# Editing a nanobody against a winged helix DNA-binding protein

The target, a winged helix DNA-binding protein from Hymenobacteraceae: MNEASHLGLLIARTGLVLGKAVEKEFETANLDLTYQHFIFLNVLSKGNKLIQQDLADIVKIDKSAVLRVIAALEEKKLVERTGDTCDRRKKTLHLTALGKTLLKQALQIEHRINTKLQDGLAKEEVDTFVKVALHFRNKV

The starting binder, a nanobody (VHH) of 116 residues: QLQLVESGGGLVQAGGSMRLSCAASGSIINYPMGWHRQAPGKQRELVAAISQDFSGYDDSVKGRFTISRDNTKNTVYLQMNSLKVEDTAVYYCARYELSGPFKDYWGQGTQVTVSS

A model of the two together, with the target as the first chain:
Amino acid sequence: MNEASHLGLLIARTGLVLGKAVEKEFETANLDLTYQHFIFLNVLSKGNKLIQQDLADIVKIDKSAVLRVIAALEEKKLVERTGDTCDRRKKTLHLTALGKTLLKQALQIEHRINTKLQDGLAKEEVDTFVKVALHFRNKV
Amino acid sequence: QLQLVESGGGLVQAGGSMRLSCAASGSIINYPMGWHRQAPGKQRELVAAISQDFSGYDDSVKGRFTISRDNTKNTVYLQMNSLKVEDTAVYYCARYELSGPFKDYWGQGTQVTVSS
Repeated sequence: MNEASHLGLLIARTGLVLGKAVEKEFETANLDLTYQHFIFLNVLSKGNKLIQQDLADIVKIDKSAVLRVIAALEEKKLVERTGDTCDRRKKTLHLTALGKTLLKQALQIEHRINTKLQDGLAKEEVDTFVKVALHFRNKV
Repeated sequence: QLQLVESGGGLVQAGGSMRLSCAASGSIINYPMGWHRQAPGKQRELVAAISQDFSGYDDSVKGRFTISRDNTKNTVYLQMNSLKVEDTAVYYCARYELSGPFKDYWGQGTQVTVSS
């Protein structure tokens, strides 16, 4: 099998296909969220007092892309900035009540898809995949 | 055109409870709904939201306020317990249109006044 010779391509293509599947389910549920929106909401829910530079560092994308995603999420009323500073870059970002609500709904969808993906796999196969994926992430 | 009508506001003593209702003229089942409030001299703020069986709250009201809905009556509720003077505001119901060009629907508002 040639897949073992090109594991990076395999993982990248698999991730793209899975992300699109999740987005299609978001669309069906009328969430109007991209997978990238979902990633940002999830990161904000787990972080404490994050600023926009923290998101750039965590998600590993450039600052202009971070600004566009944050602007889109603010326009949707899912994220807002707080703090006394006049510098918007230093204001902390957090989920609104609507953002928290829609993230919970999006997480339920993602969980359902994750359960389907594991159907028919042994626990050992899933555990091994997780170990391999984390190993790759630590090598780069 | 969807209309939202709030009711249940009024005067209540601090520590008391109050339940707001928001009656919609059409279906709310597939739409996120929320309660906002605006105190004198302040910006309107989102305090609670509900989508299907999921709800979320602003930290200032979490544990004291509960949002719920009755889809058969097209009605959203806000149960407010342990009310504080700073909860005094006009409370507005909204149905969100998440897609970009469409505007959200808003009610006319109901006054909640918490006296000490």

The site centres on a target helix that presents Ala97, Leu98, Lys100, Thr101, Leu102, Lys104, Gln105 and Gln108, with the loop residues Leu31 and Lys77 nearby. The binder's CDR2 loop lies along this helix, helped by framework residues and CDR1, while CDR3 reaches both the helix and the target loops. Each chain is numbered sequentially, without an antibody numbering scheme.

All structures and changes in binding described here are computed, not measured. Each round makes one edit to the best design so far, called the reference, which at first is the starting design.

Round 1. S51D replaces binder Ser51, a CDR2 residue that hydrogen-bonds to target Gln105. Here the edit sharply lowers predicted binding, and it is dropped. The variant cannot be placed on the target with confidence, so its contacts are unknown. A charged group may be costly to shield from water at this spot.

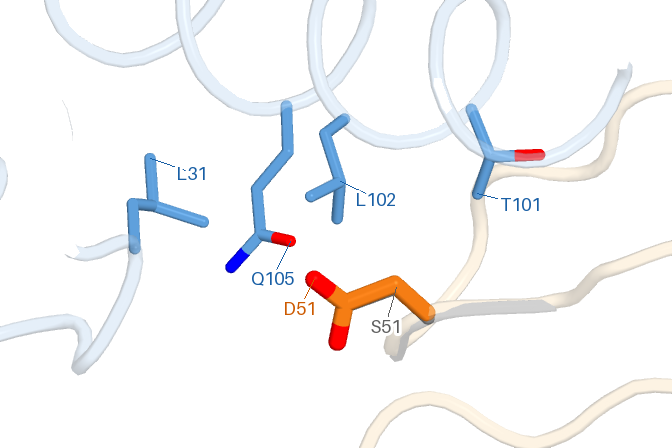
S51D is laid onto the reference pose, with the old side chain in gray, the new one in orange, and target Leu31, Thr101, Leu102 and Gln105 in blue. These views use one predicted model apiece and draw its polar contacts as dashes; the discussion ignores those that don't recur across predictions.

Round 2. S51N puts an amide in place of the same serine, the partner of target Gln105. In summary, the edit is a predicted improvement, and the variant becomes the reference. Asn51 keeps the hydrogen bond and also rests against target Leu102. Binder Pro32 loses its contact with that leucine, while binder Tyr96 gains one with target Lys77. Asparagine probably suits the position by adding reach without charge.

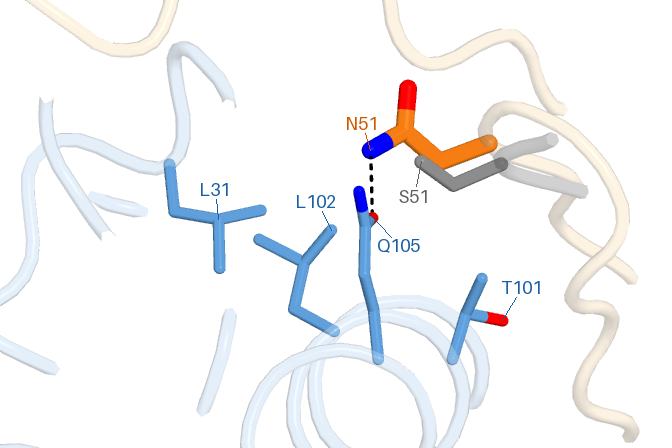
S51N is shown with target Leu31, Thr101, Leu102 and Gln105.

Round 3. E97Q removes the charge of binder Glu97, a CDR3 residue with no persistent target contact. For binding to the target, the edit is predicted to be beneficial, and it joins S51N in the reference. Gln97 has no lasting partner on the target either, so the contacts do not explain the gain.

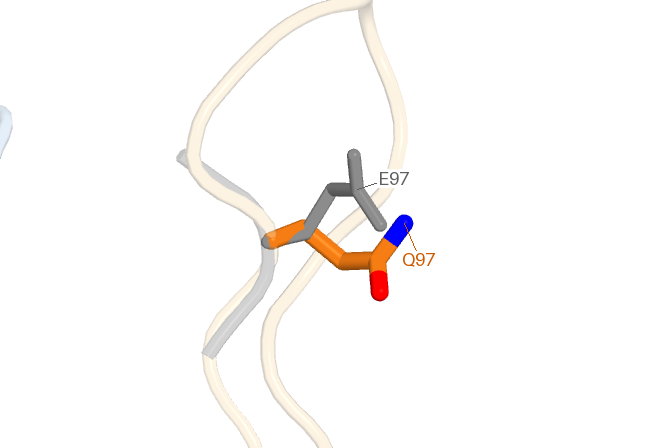
E97Q is shown with no target residue near enough to draw.

Round 4. F54Q replaces binder Phe54 in CDR2, whose ring lies against target Lys104, Gln105 and Gln108. Here the edit greatly lowers predicted binding, so Phe54 stays. Gln54 still touches Lys104 and Gln105 and hydrogen-bonds to Gln108, while binder Ser99 loses contact with target Asp32. The new bond seems a poor substitute for a ring covering the hydrocarbon portions of these long polar side chains.

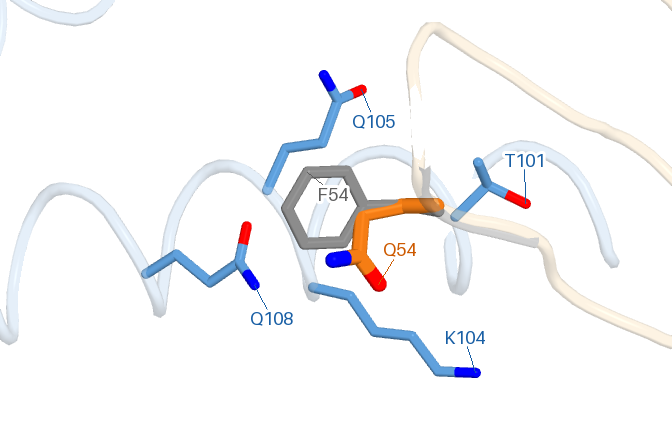
F54Q is shown with target Thr101, Lys104, Gln105 and Gln108.

Round 5. F54L exchanges the same ring, facing target Lys104, Gln105 and Gln108, for a branched hydrophobic side chain. The computed result is a setback, and the reference stands. Leu54 touches the same residues, which suggests that hydrophobicity alone is not enough and that the broad, flat ring fits this surface better.

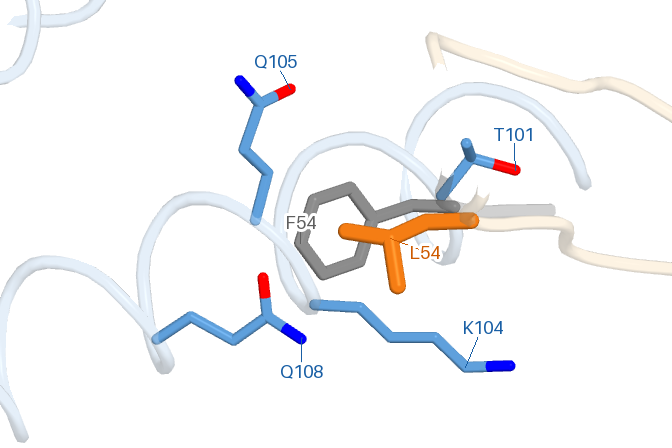
F54L appears beside target Thr101, Lys104, Gln105 and Gln108.

Round 6. S55Y enlarges binder Ser55 in CDR2, whose backbone hydrogen-bonds to target Lys104. For predicted binding, the edit is neutral, and it is not carried forward. Tyr55 makes the same bond. Because the contact uses the main chain, the side chain probably has some freedom.

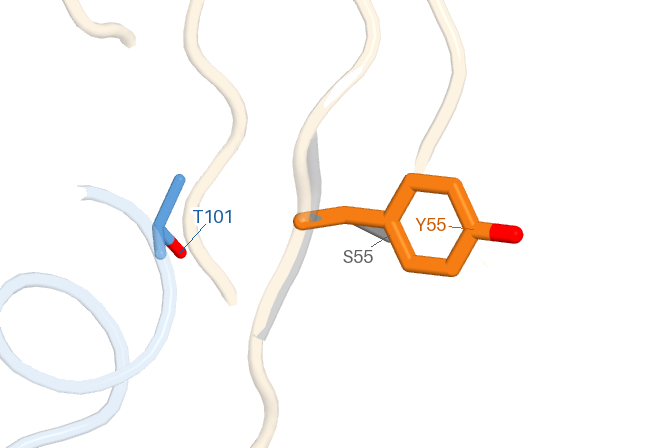
S55Y is shown with target Thr101.

Round 7. L98S shortens binder Leu98 in CDR3, which only grazes target Leu31, Asp32, Lys76 and Leu102. Here the edit keeps predicted binding steady, and the reference is unchanged. Ser98 brushes Asp32 alone, and binder Ser99 loses its contact with that residue. Such light contacts apparently contribute little.

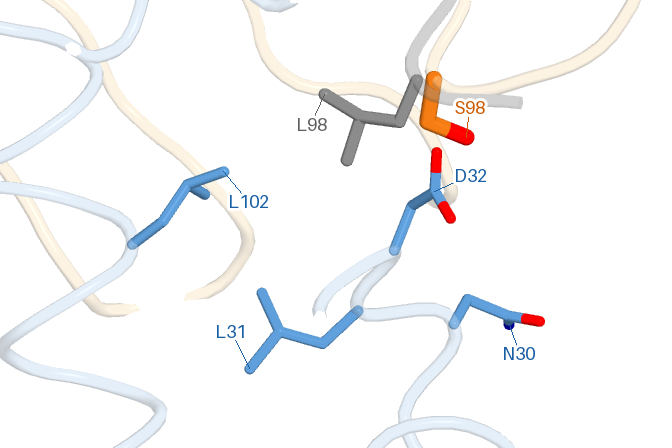
L98S in the binder is shown with target Asn30, Leu31, Asp32 and Leu102.

Round 8. Y96T removes the ring of binder Tyr96 in CDR3, which leans on target Lys77 and Leu98. The prediction amounts to a neutral change, and Tyr96 is retained. Thr96 keeps only a faint contact with target Leu98. The tyrosine's packing therefore seems dispensable, a reminder that a visible contact need not be an important one.

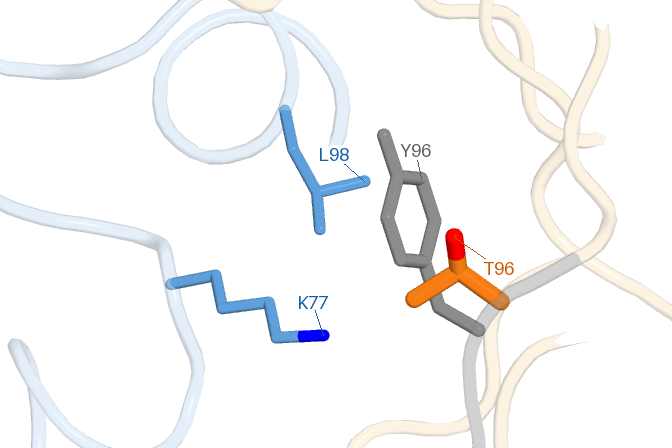
Y96T appears beside target Lys77 and Leu98.

Round 9. Y57R replaces binder Tyr57 in CDR2, whose backbone hydrogen-bonds to target Lys100. For binding to the target, the edit is predicted to be detrimental, and it is discarded. Arg57 preserves the bond, so the contacts leave the loss unexplained. One possibility is that a positive charge is unwelcome near the lysines of this helix.

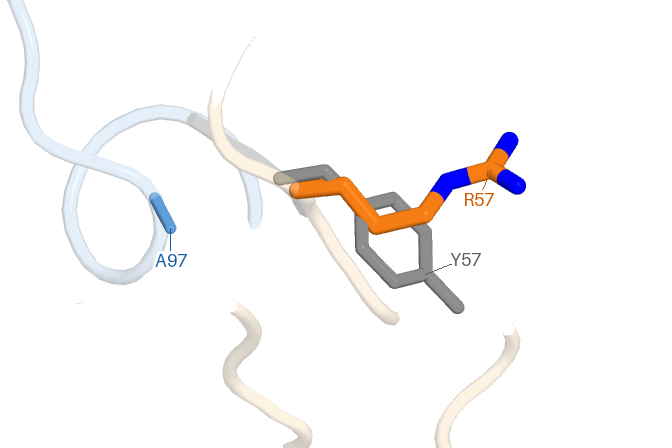
Y57R is shown with target Ala97.

Round 10. D104E lengthens binder Asp104 in CDR3, which forms a salt bridge with target Lys77. Here the edit raises predicted binding, and it enters the reference alongside S51N and E97Q. Glu104 keeps the bridge, and binder Phe102 now settles against target Lys76 and Lys77, although binder Ser99 parts from target Asp32. The extra methylene group may let CDR3 sit more comfortably against this patch.

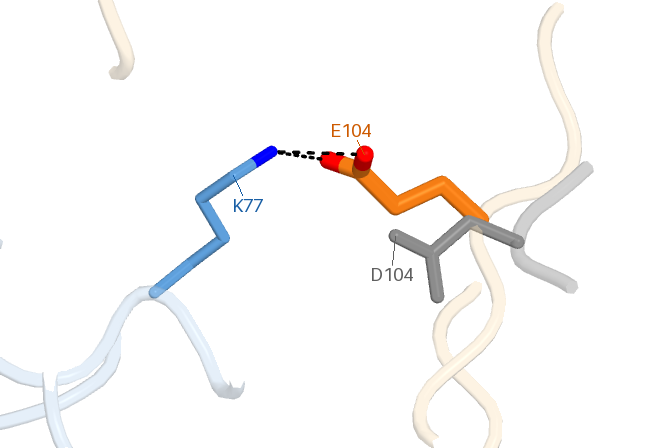
D104E is shown with target Lys77.

Round 11. G56D adds an acidic side chain at binder Gly56 in CDR2, whose backbone hydrogen-bonds to target Thr101. In summary, the edit is a predicted setback, and Gly56 stays. Asp56 touches target Thr101 and Lys104, hydrogen-bonding to the first and forming a salt bridge with the second, but the pose shifts. Binder Asn51 and Gln52 gain hydrogen bonds to the backbone of target Ala29 and Thr28, respectively, and Asn51 presses against target Gln105. Meanwhile binder Leu46 leaves target Leu98, and binder Ala49 leaves target Ala97 and Leu98. The lost hydrophobic packing probably outweighs the new polar contacts.

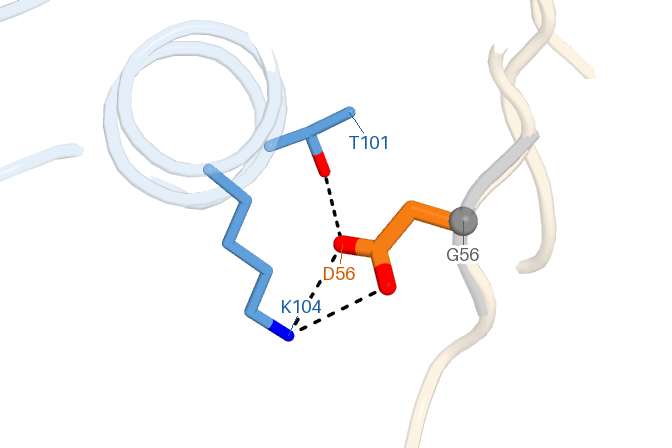
G56D is shown with target Thr101 and Lys104, with the old binder laid onto the new pose.

Round 12. D58S replaces binder Asp58 in CDR2, which lies close to another negative charge, target Glu80. For modelled binding, the edit is neutral, and the reference keeps Asp58. Ser58 lightly touches target Ala97 and Lys100. Since removing the charge brings no clear gain, the repulsion is probably mild.

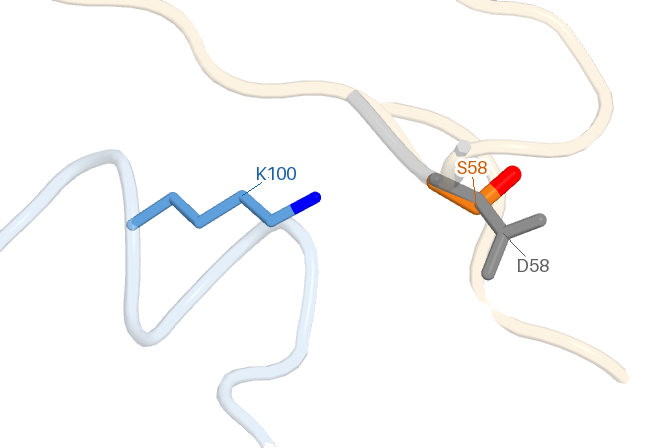
D58S appears beside target Lys100.

Round 13. F54Q is tried again, now in a reference carrying D104E, where binder Phe54 still covers target Lys104, Gln105 and Gln108. Here the edit lowers predicted binding and is set aside. Gln54 touches all of these residues and hydrogen-bonds to Gln108. The penalty is milder than in round 4, but it again suggests a preference for the aromatic surface.

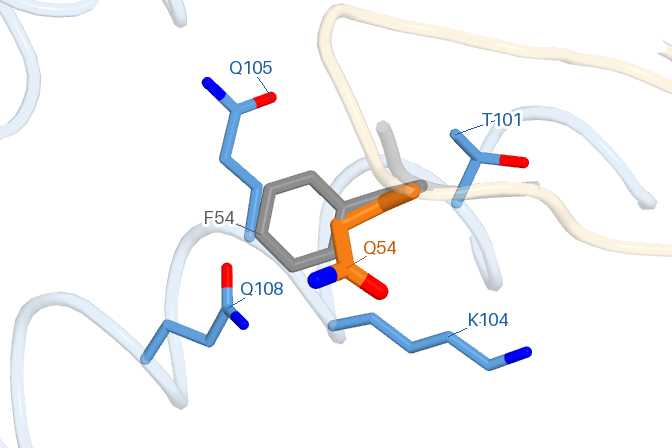
F54Q is drawn with target Thr101, Lys104, Gln105 and Gln108.

Round 14. N51T replaces binder Asn51, which rests on target Leu102 and hydrogen-bonds to target Gln105. The computed result is a setback, so Asn51 remains. Thr51 loses both contacts and touches target Thr101 instead. Threonine is shorter than asparagine, and its branching may keep its hydroxyl from making the bond that serine can.

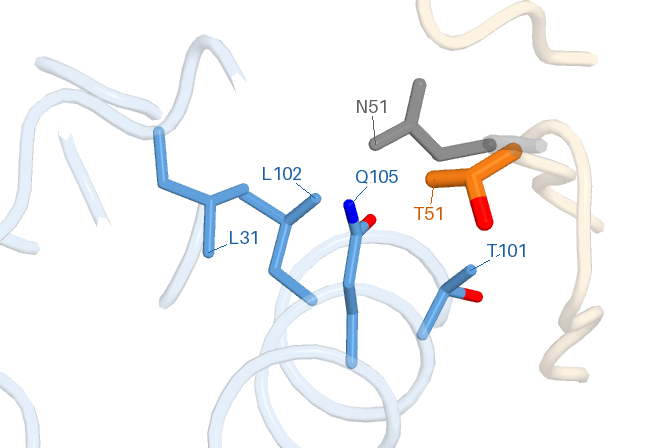
N51T is shown with target Leu31, Thr101, Leu102 and Gln105.

Round 15. E104Q removes the charge of binder Glu104, the salt-bridge partner of target Lys77. For binding to the target, the edit is predicted to be neutral, and Glu104 is kept. Gln104 gives up the bridge but still lies against the lysine. Read with round 10, this suggests that length matters more than charge at this position.

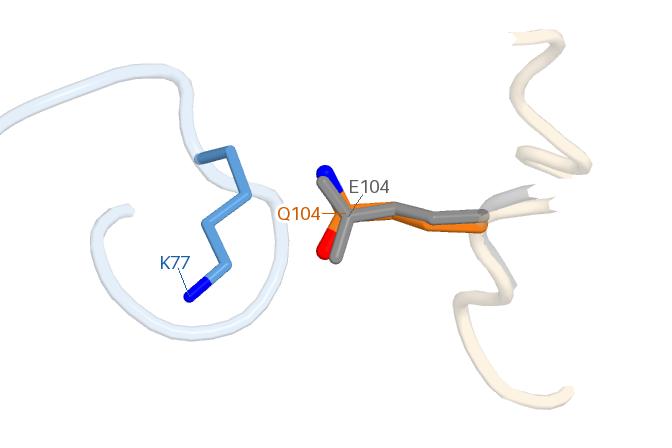
E104Q appears beside target Lys77.

Round 16. G56W places an indole ring at binder Gly56, whose main chain hydrogen-bonds to target Thr101. Here the edit severely lowers predicted binding and is rejected. Trp56 touches Thr101 but loses the bond. As in round 11, binder Asn51 and Gln52 gain bonds to the backbone of target Ala29 and Thr28, while binder Leu46 and Ala49 lose packing at target Ala97 and Leu98. Since very different side chains cause the same rearrangement, glycine probably permits a close approach that they obstruct.

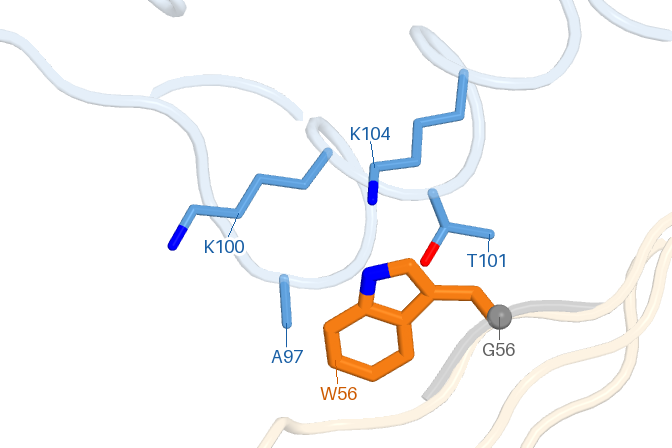
G56W is shown with target Ala97, Lys100, Thr101 and Lys104, with the old binder laid onto the new pose.

The best design overall is the reference established in round 10, carrying S51N, E97Q and D104E. It is predicted to bind far better than the start, and its interface is modelled with confidence.

Its sequence: QLQLVESGGGLVQAGGSMRLSCAASGSIINYPMGWHRQAPGKQRELVAAINQDFSGYDDSVKGRFTISRDNTKNTVYLQMNSLKVEDTAVYYCARYQLSGPFKEYWGQGTQVTVSS

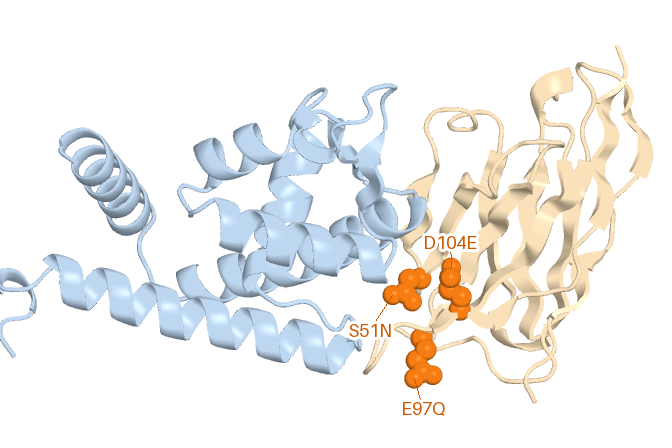
The final complex shows the target in pale blue and the binder in pale orange, with the side chains changed by S51N, E97Q and D104E as orange spheres.

For this target, the predictions favor a binder whose CDR2 lies close along the helix. The backbones of binder Ala49, Ser55, Gly56 and Tyr57 hydrogen-bond to target Lys100, Thr101 and Lys104. Binder Leu46 and Ala49 cover target Ala97 and Leu98, and binder Asp59 pairs with target Lys100, although no round edits these supporting residues.

Among the binder side chains tried, the predictions favor asparagine at 51, to reach target Leu102 and Gln105, and phenylalanine at 54, to cover target Lys104, Gln105 and Gln108. They also favor glycine at 56 and tyrosine over arginine at 57. In CDR3 they prefer the length of glutamate or glutamine at 104, opposite target Lys77, and glutamine over glutamate at 97, for reasons that remain unclear. Binder positions 55, 58, 96 and 98 each tolerate the one substitute tested. The choices to avoid are aspartate or threonine at 51, loss of the ring at 54, a side chain at 56 and arginine at 57, even when the edit offers a new hydrogen bond or salt bridge.